Biochemist: The target is bacterial 50S ribosomal protein L30: MANTAGSRVLRITLKRSGIGCPRYQRETLRGLGLTRLGKTTTRHDSPSLQGRLRTVRHLIEVCEHES

The starting binder is a nanobody, numbered sequentially along its chain: QVQLVESGGGLVQAGGSLRLSCAASGNISNIQAMGWYRQTPGSQRELVATIDRDYGNFAGNTNYVDSVKGRFTISGDNAKNTVYLQMSSLKPEDTAVYYCNLILDKDYDDKAYLYWGQGTQVTVSS

Computed backbone of the complex, before any changes:
């Protein structure tokens, strides 16, 4: 049973401002390149990415990307 | 036009090491991430290692499939737009075609583009 995401690629969009959020949430957004509303970043799905997305789940929208 | 040039594959004895390289060139101004996948015949392509481009640098988060943790290391050279996979303590089950992957965002159309290398064979004999 594989515990990896295989070859999935995710597209993450910042939907709500990080202003007023705790520092760890704002730093997670910055590391993902989500520096302004509507900004989108694209990443390989992984357990590490999923953990970071959970941290800011209330601020973002996630879609699977297919070329 | 985007080009990925892979190198470093080959035949090696179990316990040995190889270093894969993947250089990106062309219209590549907004790289989001690069990485390596591998595939054996009859199986789906499996993520091996990725490195994100955080703050414009390949010093971002890395991720590895569990089976290679502690044995493989991904790194990048920002000036050359190149990523490397240092493979150590190689095992026969690491035998596969290894593919470089590149994720770009294009500013003008708000789309992400995925590019794949041609693949390089890695064969680990016992």
């Amino acid at each position: 049973m594989a515990n990896t995401a295989g070859s999935r690629v995710l597209r993450i969009t910042l939907k709500r401002s990080g202003i007023g959020c705790p520092r760890y949430q704002r730093e997670t957004l910055r590391g993902l390149g989500l520096t302004r509303l509507g900004k989108t970043t694209t990443r390989h799905d992984s357990p590490s990415l999923q953990g970071r997305l959970r941290t800011v789940r209330h601020l973002i929208e996630v879609c699977e990307h297919e070329s | 036009q985007v080009q990925l040039v892979e190198s470093g594959g080959g035949l090696v004895q179990a316990g040995g090491s190889l270093r894969l390289s993947c250089a990106a060139s062309g219209n590549i101004s907004n790289i989001q991430a690069m990485g390596w996948y591998r595939q054996t015949p009859g199986s789906q392509r499996e993520l091996v290692a990725t490195i994100d481009r955080d703050y414009g640098n390949f010093a971002g988060n890395t991720n590895y499939v569990d089976s290679v943790k502690g044995r493989f290391t991904i790194s990048g050279d920002n000036a050359k737009n190149t990523v490397y996979l240092q493979m150590s303590s190689l095992k026969p089950e690491d035998t596969a075609v290894y593919y470089c992957n590149l994720i770009l965002d294009k500013d003008y159309d708000d789309k992400a583009y995925l590019y794949w290398g041609q693949g390089t064979q890695v064969t680990v004999s016992s």

Which part of the target is involved?

Structural biologist: The site spans strand residues V9, R11 and T41 to H44, helical residues including R30, G31 and R52, and loop residues such as S7, S46 and H65. All structures and binding effects here are predicted, and none is measured. The starting nanobody has no reliably modelled placement. We compare each variant with the parent, the best design so far.

Biochemist: What does D110K, in the binder's CDR3, do?

Structural biologist: It scores above the start and becomes the parent. The nanobody now settles on the target, with the K110 backbone hydrogen bonding to target R11. That bond doesn't require lysine, so the side chain's role is unclear.

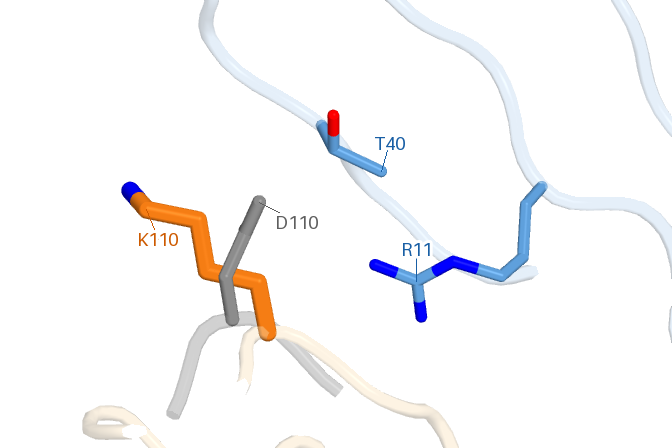
D110K near target R11 and T40, with the old side chain gray, the new one orange and target residues blue. In every panel, a dashed line is a polar contact in that particular model; the text counts only contacts that most of the models share.

Biochemist: And D105Q, in the same loop?

Structural biologist: It scores level with the parent, which stays. D105 forms a salt bridge with target R11 and a hydrogen bond to T42, whereas glutamine only grazes T40. The K110 bond goes too, as does packing by binder Q32 and A112. The contacts don't explain why these losses cost so little.

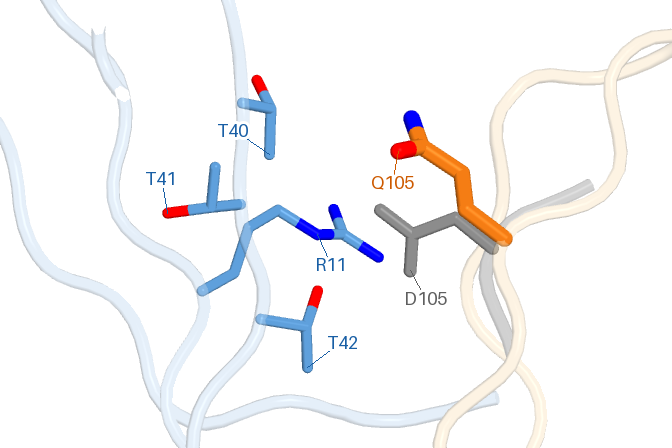
D105Q with target R11, T40, T41 and T42.

Biochemist: What about Y55D, in CDR2?

Structural biologist: The calculation favors it, and it is carried forward. Tyrosine only brushes target T35, and aspartate has no lasting contact. Elsewhere, binder N61 gains packing on target G31 and N63 a hydrogen bond to R52, while A112 leaves R11. Dropping the ring may let the binder sit differently, and negative charge may suit this arginine-rich surface.

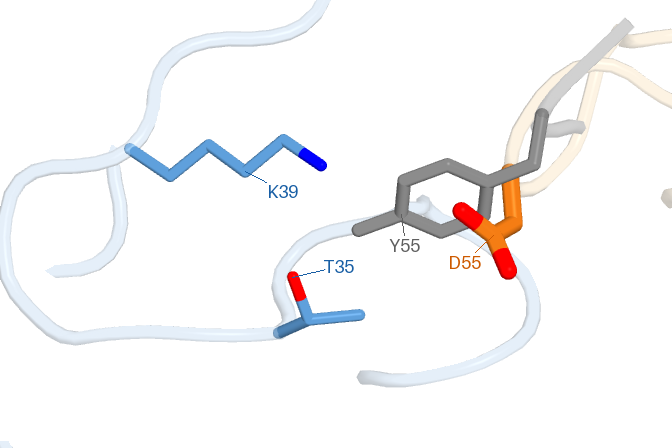
Y55D with target T35 and K39.

Biochemist: Back in CDR3, how does K111L fare?

Structural biologist: It is expected to be a much weaker binder. K111 makes only glancing contact with target R11 and H65, yet with leucine the complex can't be modelled with confidence. A hydrophobic group may be ill-suited to this polar edge.

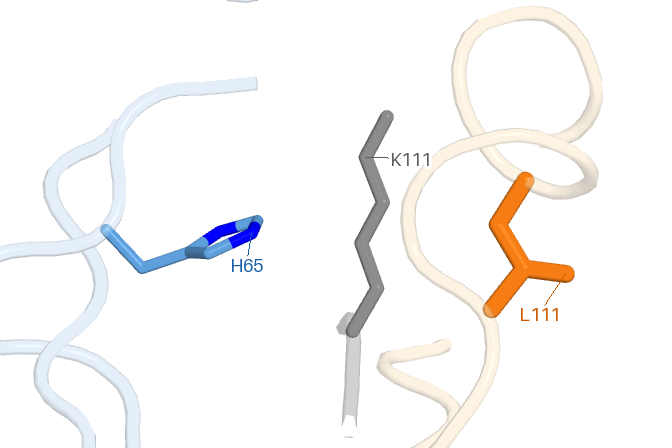
K111L laid onto the parent's pose, with target H65.

Biochemist: And K111N?

Structural biologist: That scores below the parent, though less drastically. Asparagine still skims target R11 but no longer reaches H65. Polarity alone seems insufficient, so lysine's length or charge may matter.

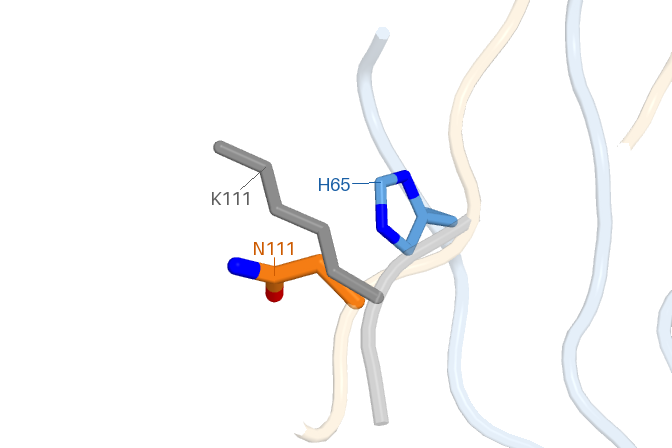
K111N with target H65.

Biochemist: What happens with D52E, in CDR2?

Structural biologist: It is predicted to be harmful. D52 packs against target R43 and forms a salt bridge with it. Glutamate keeps both and adds a bridge to target R52, while binder Q32 gains a hydrogen bond to R43 and N63 packs on S46. However, binder N61 loses its hold on G31, and Y37 its hydrogen bond to H44. The longer side chain may reach the extra charge by displacing its neighbors.

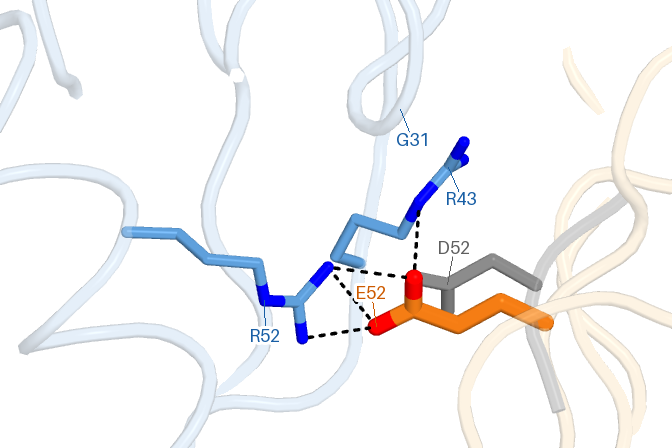
D52E with target G31, R43 and R52.

Biochemist: And D54L, two residues along?

Structural biologist: It scores far above the parent and replaces it. Aspartate lies loosely by target R30 and G33, whereas leucine rests against G31. Glycine leaves the helix backbone exposed, and a nonpolar group can probably cover it without the cost of stripping water from a charge. The gain comes despite the loss of the Y37 hydrogen bond to target H44, N101 packing on H44 and N61 packing on G31.

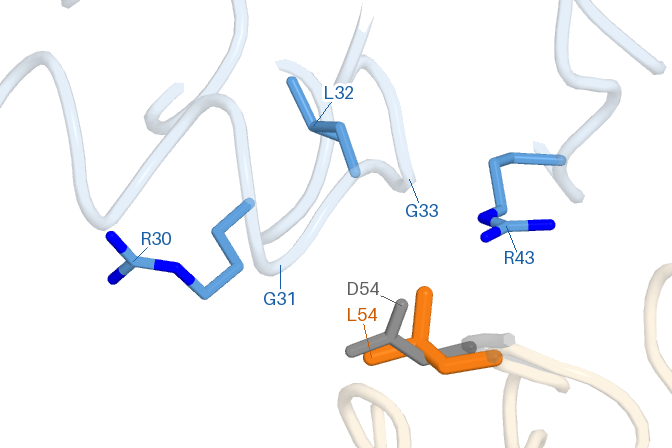
D54L with target R30, G31, L32, G33 and R43.

Biochemist: What does A112V do in CDR3?

Structural biologist: It is predicted to be harmless but no help, so alanine stays. A112 lies against target T42 and H65, with a backbone hydrogen bond to H65. Valine keeps T42 and trades H65 for packing on R11, apparently an even exchange.

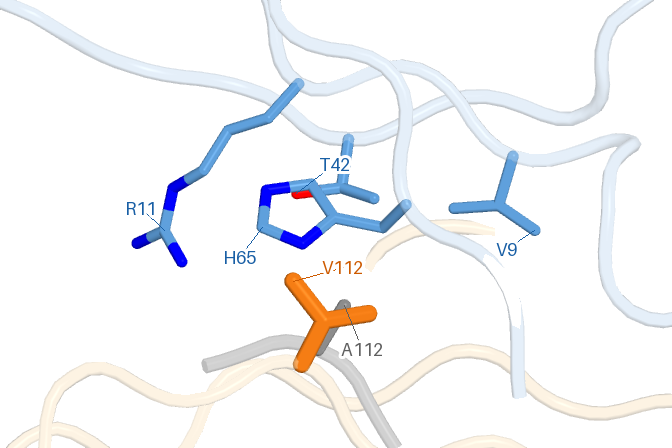
A112V with target V9, R11, T42 and H65.

Biochemist: How about N101Y, also in CDR3?

Structural biologist: The calculation strongly disfavors it. N101 hydrogen bonds to target H44, and with tyrosine no dependable pose emerges. The ring is probably too large for the space the small amide occupies.

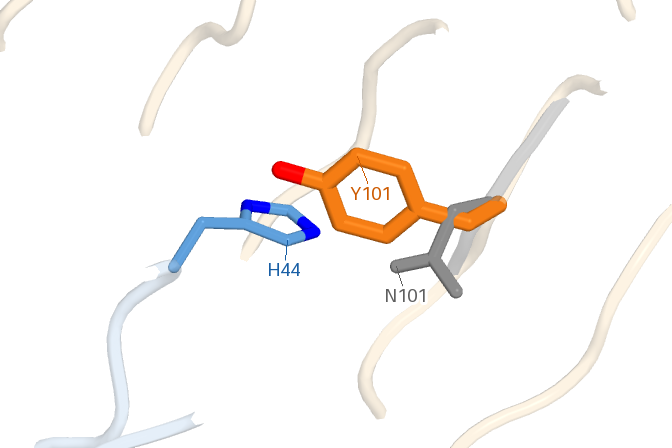
N101Y laid onto the parent's pose, with target H44.

Biochemist: And K110D, which restores the original residue?

Structural biologist: It is inferior by the score. Aspartate replaces the backbone hydrogen bond to target R11 with a salt bridge, and binder Y37 and N101 regain their lost contacts with H44. That looks attractive, so the contacts don't account for the result. Still, lysine is preferred in both backgrounds tested.

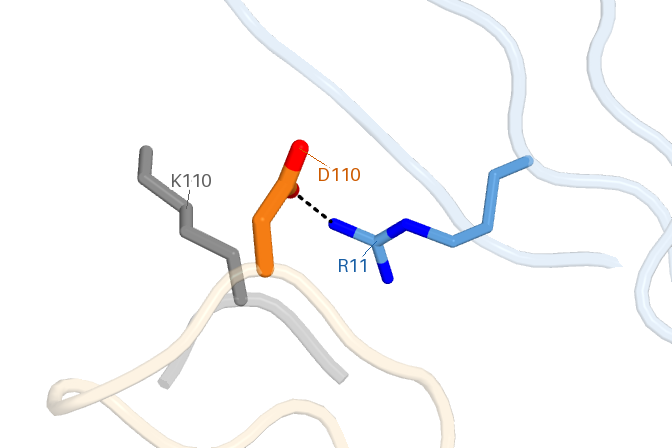
K110D with target R11.

Biochemist: Moving to CDR1, what about A33G?

Structural biologist: It scores far below the parent. A33 is only just in contact with target H44, but glycine leaves the binder's placement uncertain. The methyl group may fill a small gap or keep the backbone from becoming too flexible.

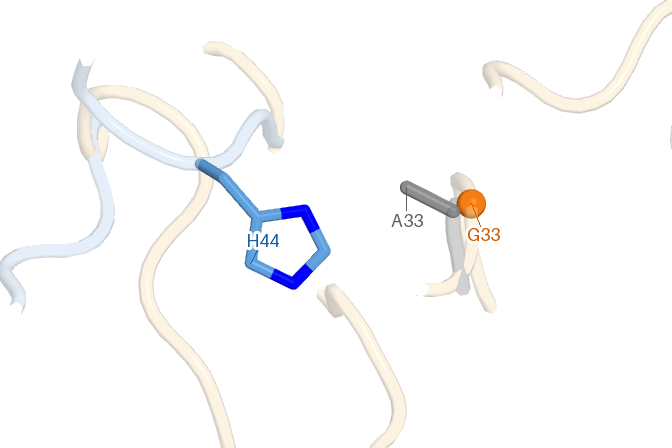
A33G laid onto the parent's pose, with target H44.

Biochemist: And Q32N, next door?

Structural biologist: Much weaker binding is expected. Q32 packs on target T42 and hydrogen bonds to its backbone, while its own backbone bonds to R43. Asparagine keeps only that last bond. Binder R53 also loses its backbone bond to R43, and D105 its links to R11 and T42. An amide one carbon shorter apparently can't reach, loosening the surrounding network.

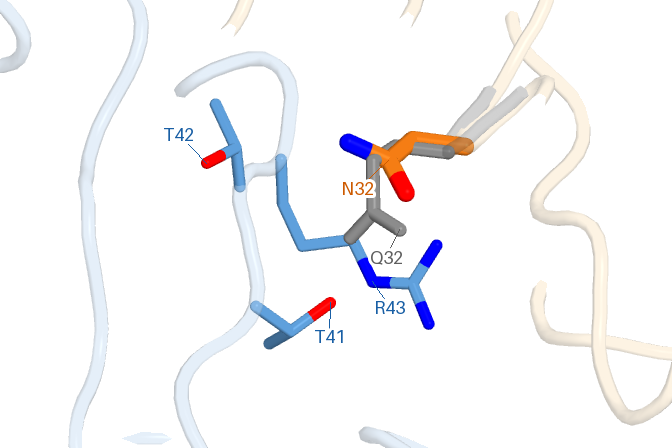
Q32N with target T41, T42 and R43.

Biochemist: What does D105L give?

Structural biologist: It is disfavored by the calculation. Leucine gives up the salt bridge to target R11 and the hydrogen bond to T42, and finds no stable contact instead. Since glutamine is tolerated, polarity may matter more than charge here, although the two variants have different parents.

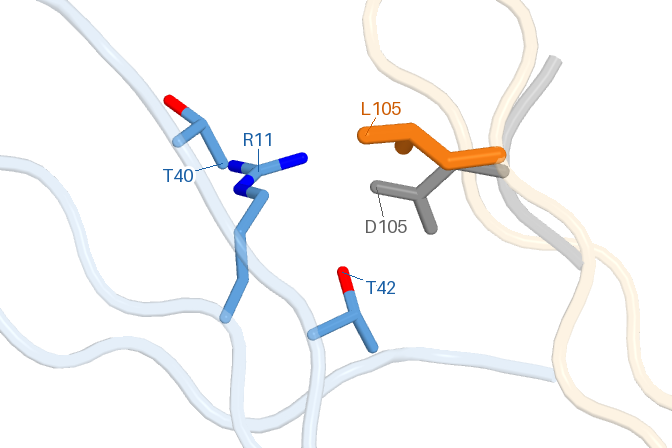
D105L with target R11, T40 and T42.

Biochemist: How does A33V compare with the parent?

Structural biologist: It is far inferior by the score. Valine packs on target H44 more fully than alanine, and binder Y37 and L47 gain contacts there too. But binder R53 and I103 lose their grip on R43, suggesting that the bulk pushes the binder off that part of the strand. With glycine also disfavored, alanine seems the best-fitting size.

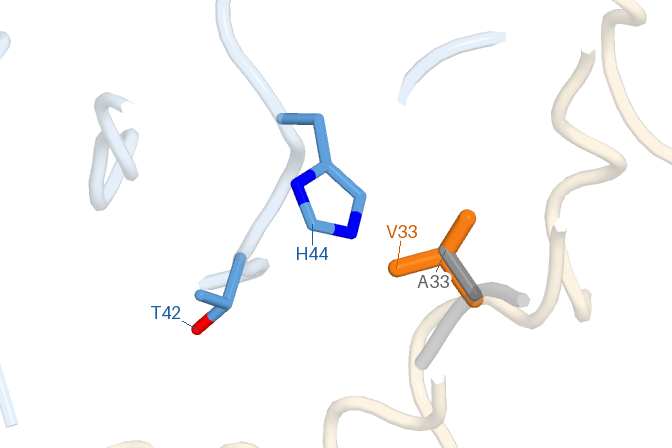
A33V with target T42 and H44.

Biochemist: And G35F, also in CDR1?

Structural biologist: It is predicted to be very harmful. G35 sits at the fringe of target H44, and phenylalanine yields no trustworthy model of the complex. The ring probably takes up room that the histidine needs.

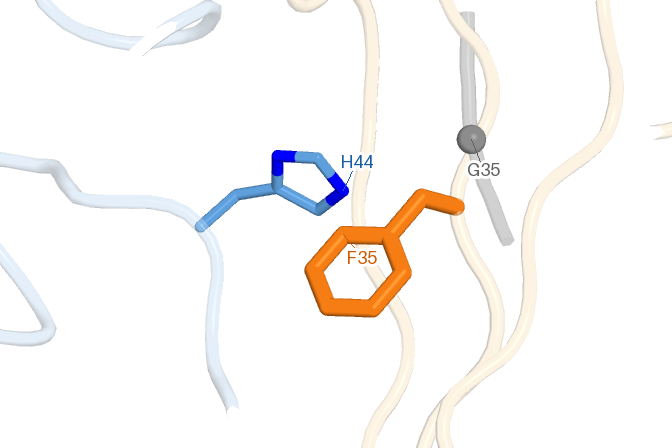
G35F laid onto the parent's pose, with target H44.

Biochemist: What about A112F?

Structural biologist: The score is essentially unchanged, and the parent stays. Phenylalanine keeps the packing on target T42 and H65 and extends it to V9 and R11, but lacks alanine's backbone bond to H65. Binder N63 also picks up S46. As with valine, there seems to be room for bulk but no reward.

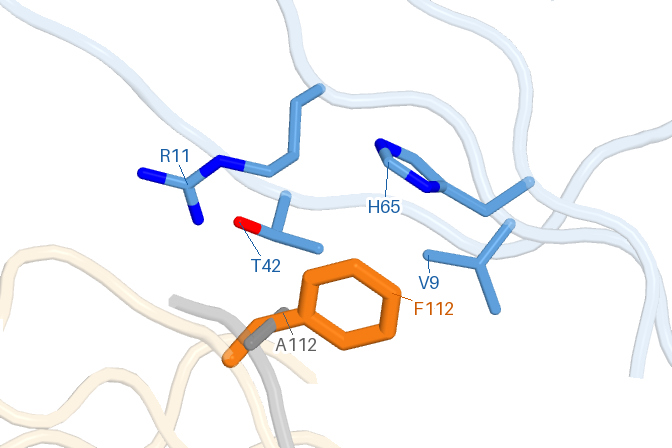
A112F with target V9, R11, T42 and H65.

Biochemist: And T50E, in CDR2?

Structural biologist: It is expected to be a far weaker binder. T50 packs against target H44, whereas the glutamate variant can't be docked convincingly. Although R43 is nearby, a longer, charged side chain is probably hard to bury here.

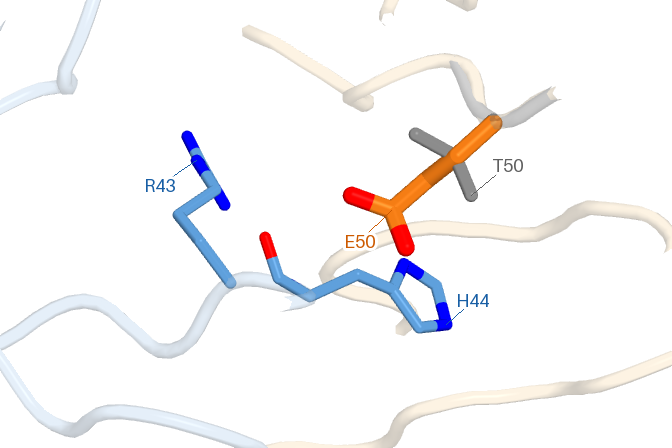
T50E laid onto the parent's pose, with target R43 and H44.

Biochemist: Which design comes out best overall?

Structural biologist: The one carrying D110K+Y55D+D54L. It scores far above the start, with moderate confidence in its predicted interface. Its sequence is: QVQLVESGGGLVQAGGSLRLSCAASGNISNIQAMGWYRQTPGSQRELVATIDRLDGNFAGNTNYVDSVKGRFTISGDNAKNTVYLQMSSLKPEDTAVYYCNLILDKDYDKKAYLYWGQGTQVTVSS

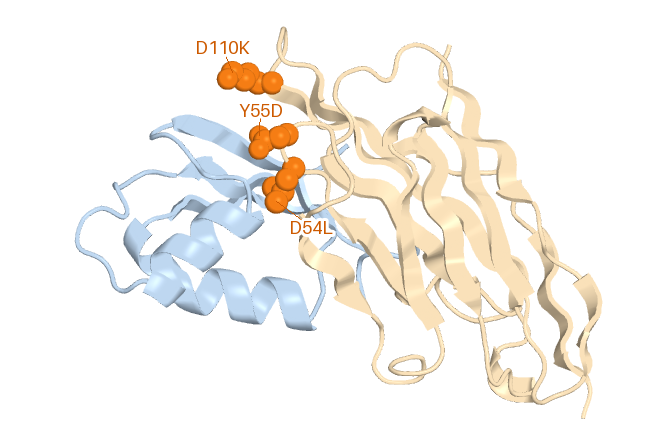
The final complex, with the target pale blue, the binder pale orange and side chains that differ from the start as orange spheres.

Biochemist: So what does this target want from a binder?

Structural biologist: The predictions favor a close fit along target T42, R43 and H44. Binder Q32 supplies an amide long enough to reach T42, D52 a short acid for R43, and R53 a backbone bond, while hydrophobic I103 lies across all three and V9. Around H44, where Y37 also packs, they favor compact binder residues: A33, G35, T50 and N101.

On one flank, they favor nonpolar L54 against target G31 and aspartate over tyrosine at binder position 55, with N61 and N63 hydrogen bonding to G31 and R52. On the other, they favor a polar residue at binder position 105, facing target R11, and lysines at 110 and 111, while 112 accepts small or large hydrophobic groups.

They disfavor bulk or buried charge beside target H44, and on the binder, glycine at 33, a shorter side chain at 32, a longer acid at 52, and leucine at 105 or 111. An added salt bridge or more packing does not by itself mean stronger predicted binding.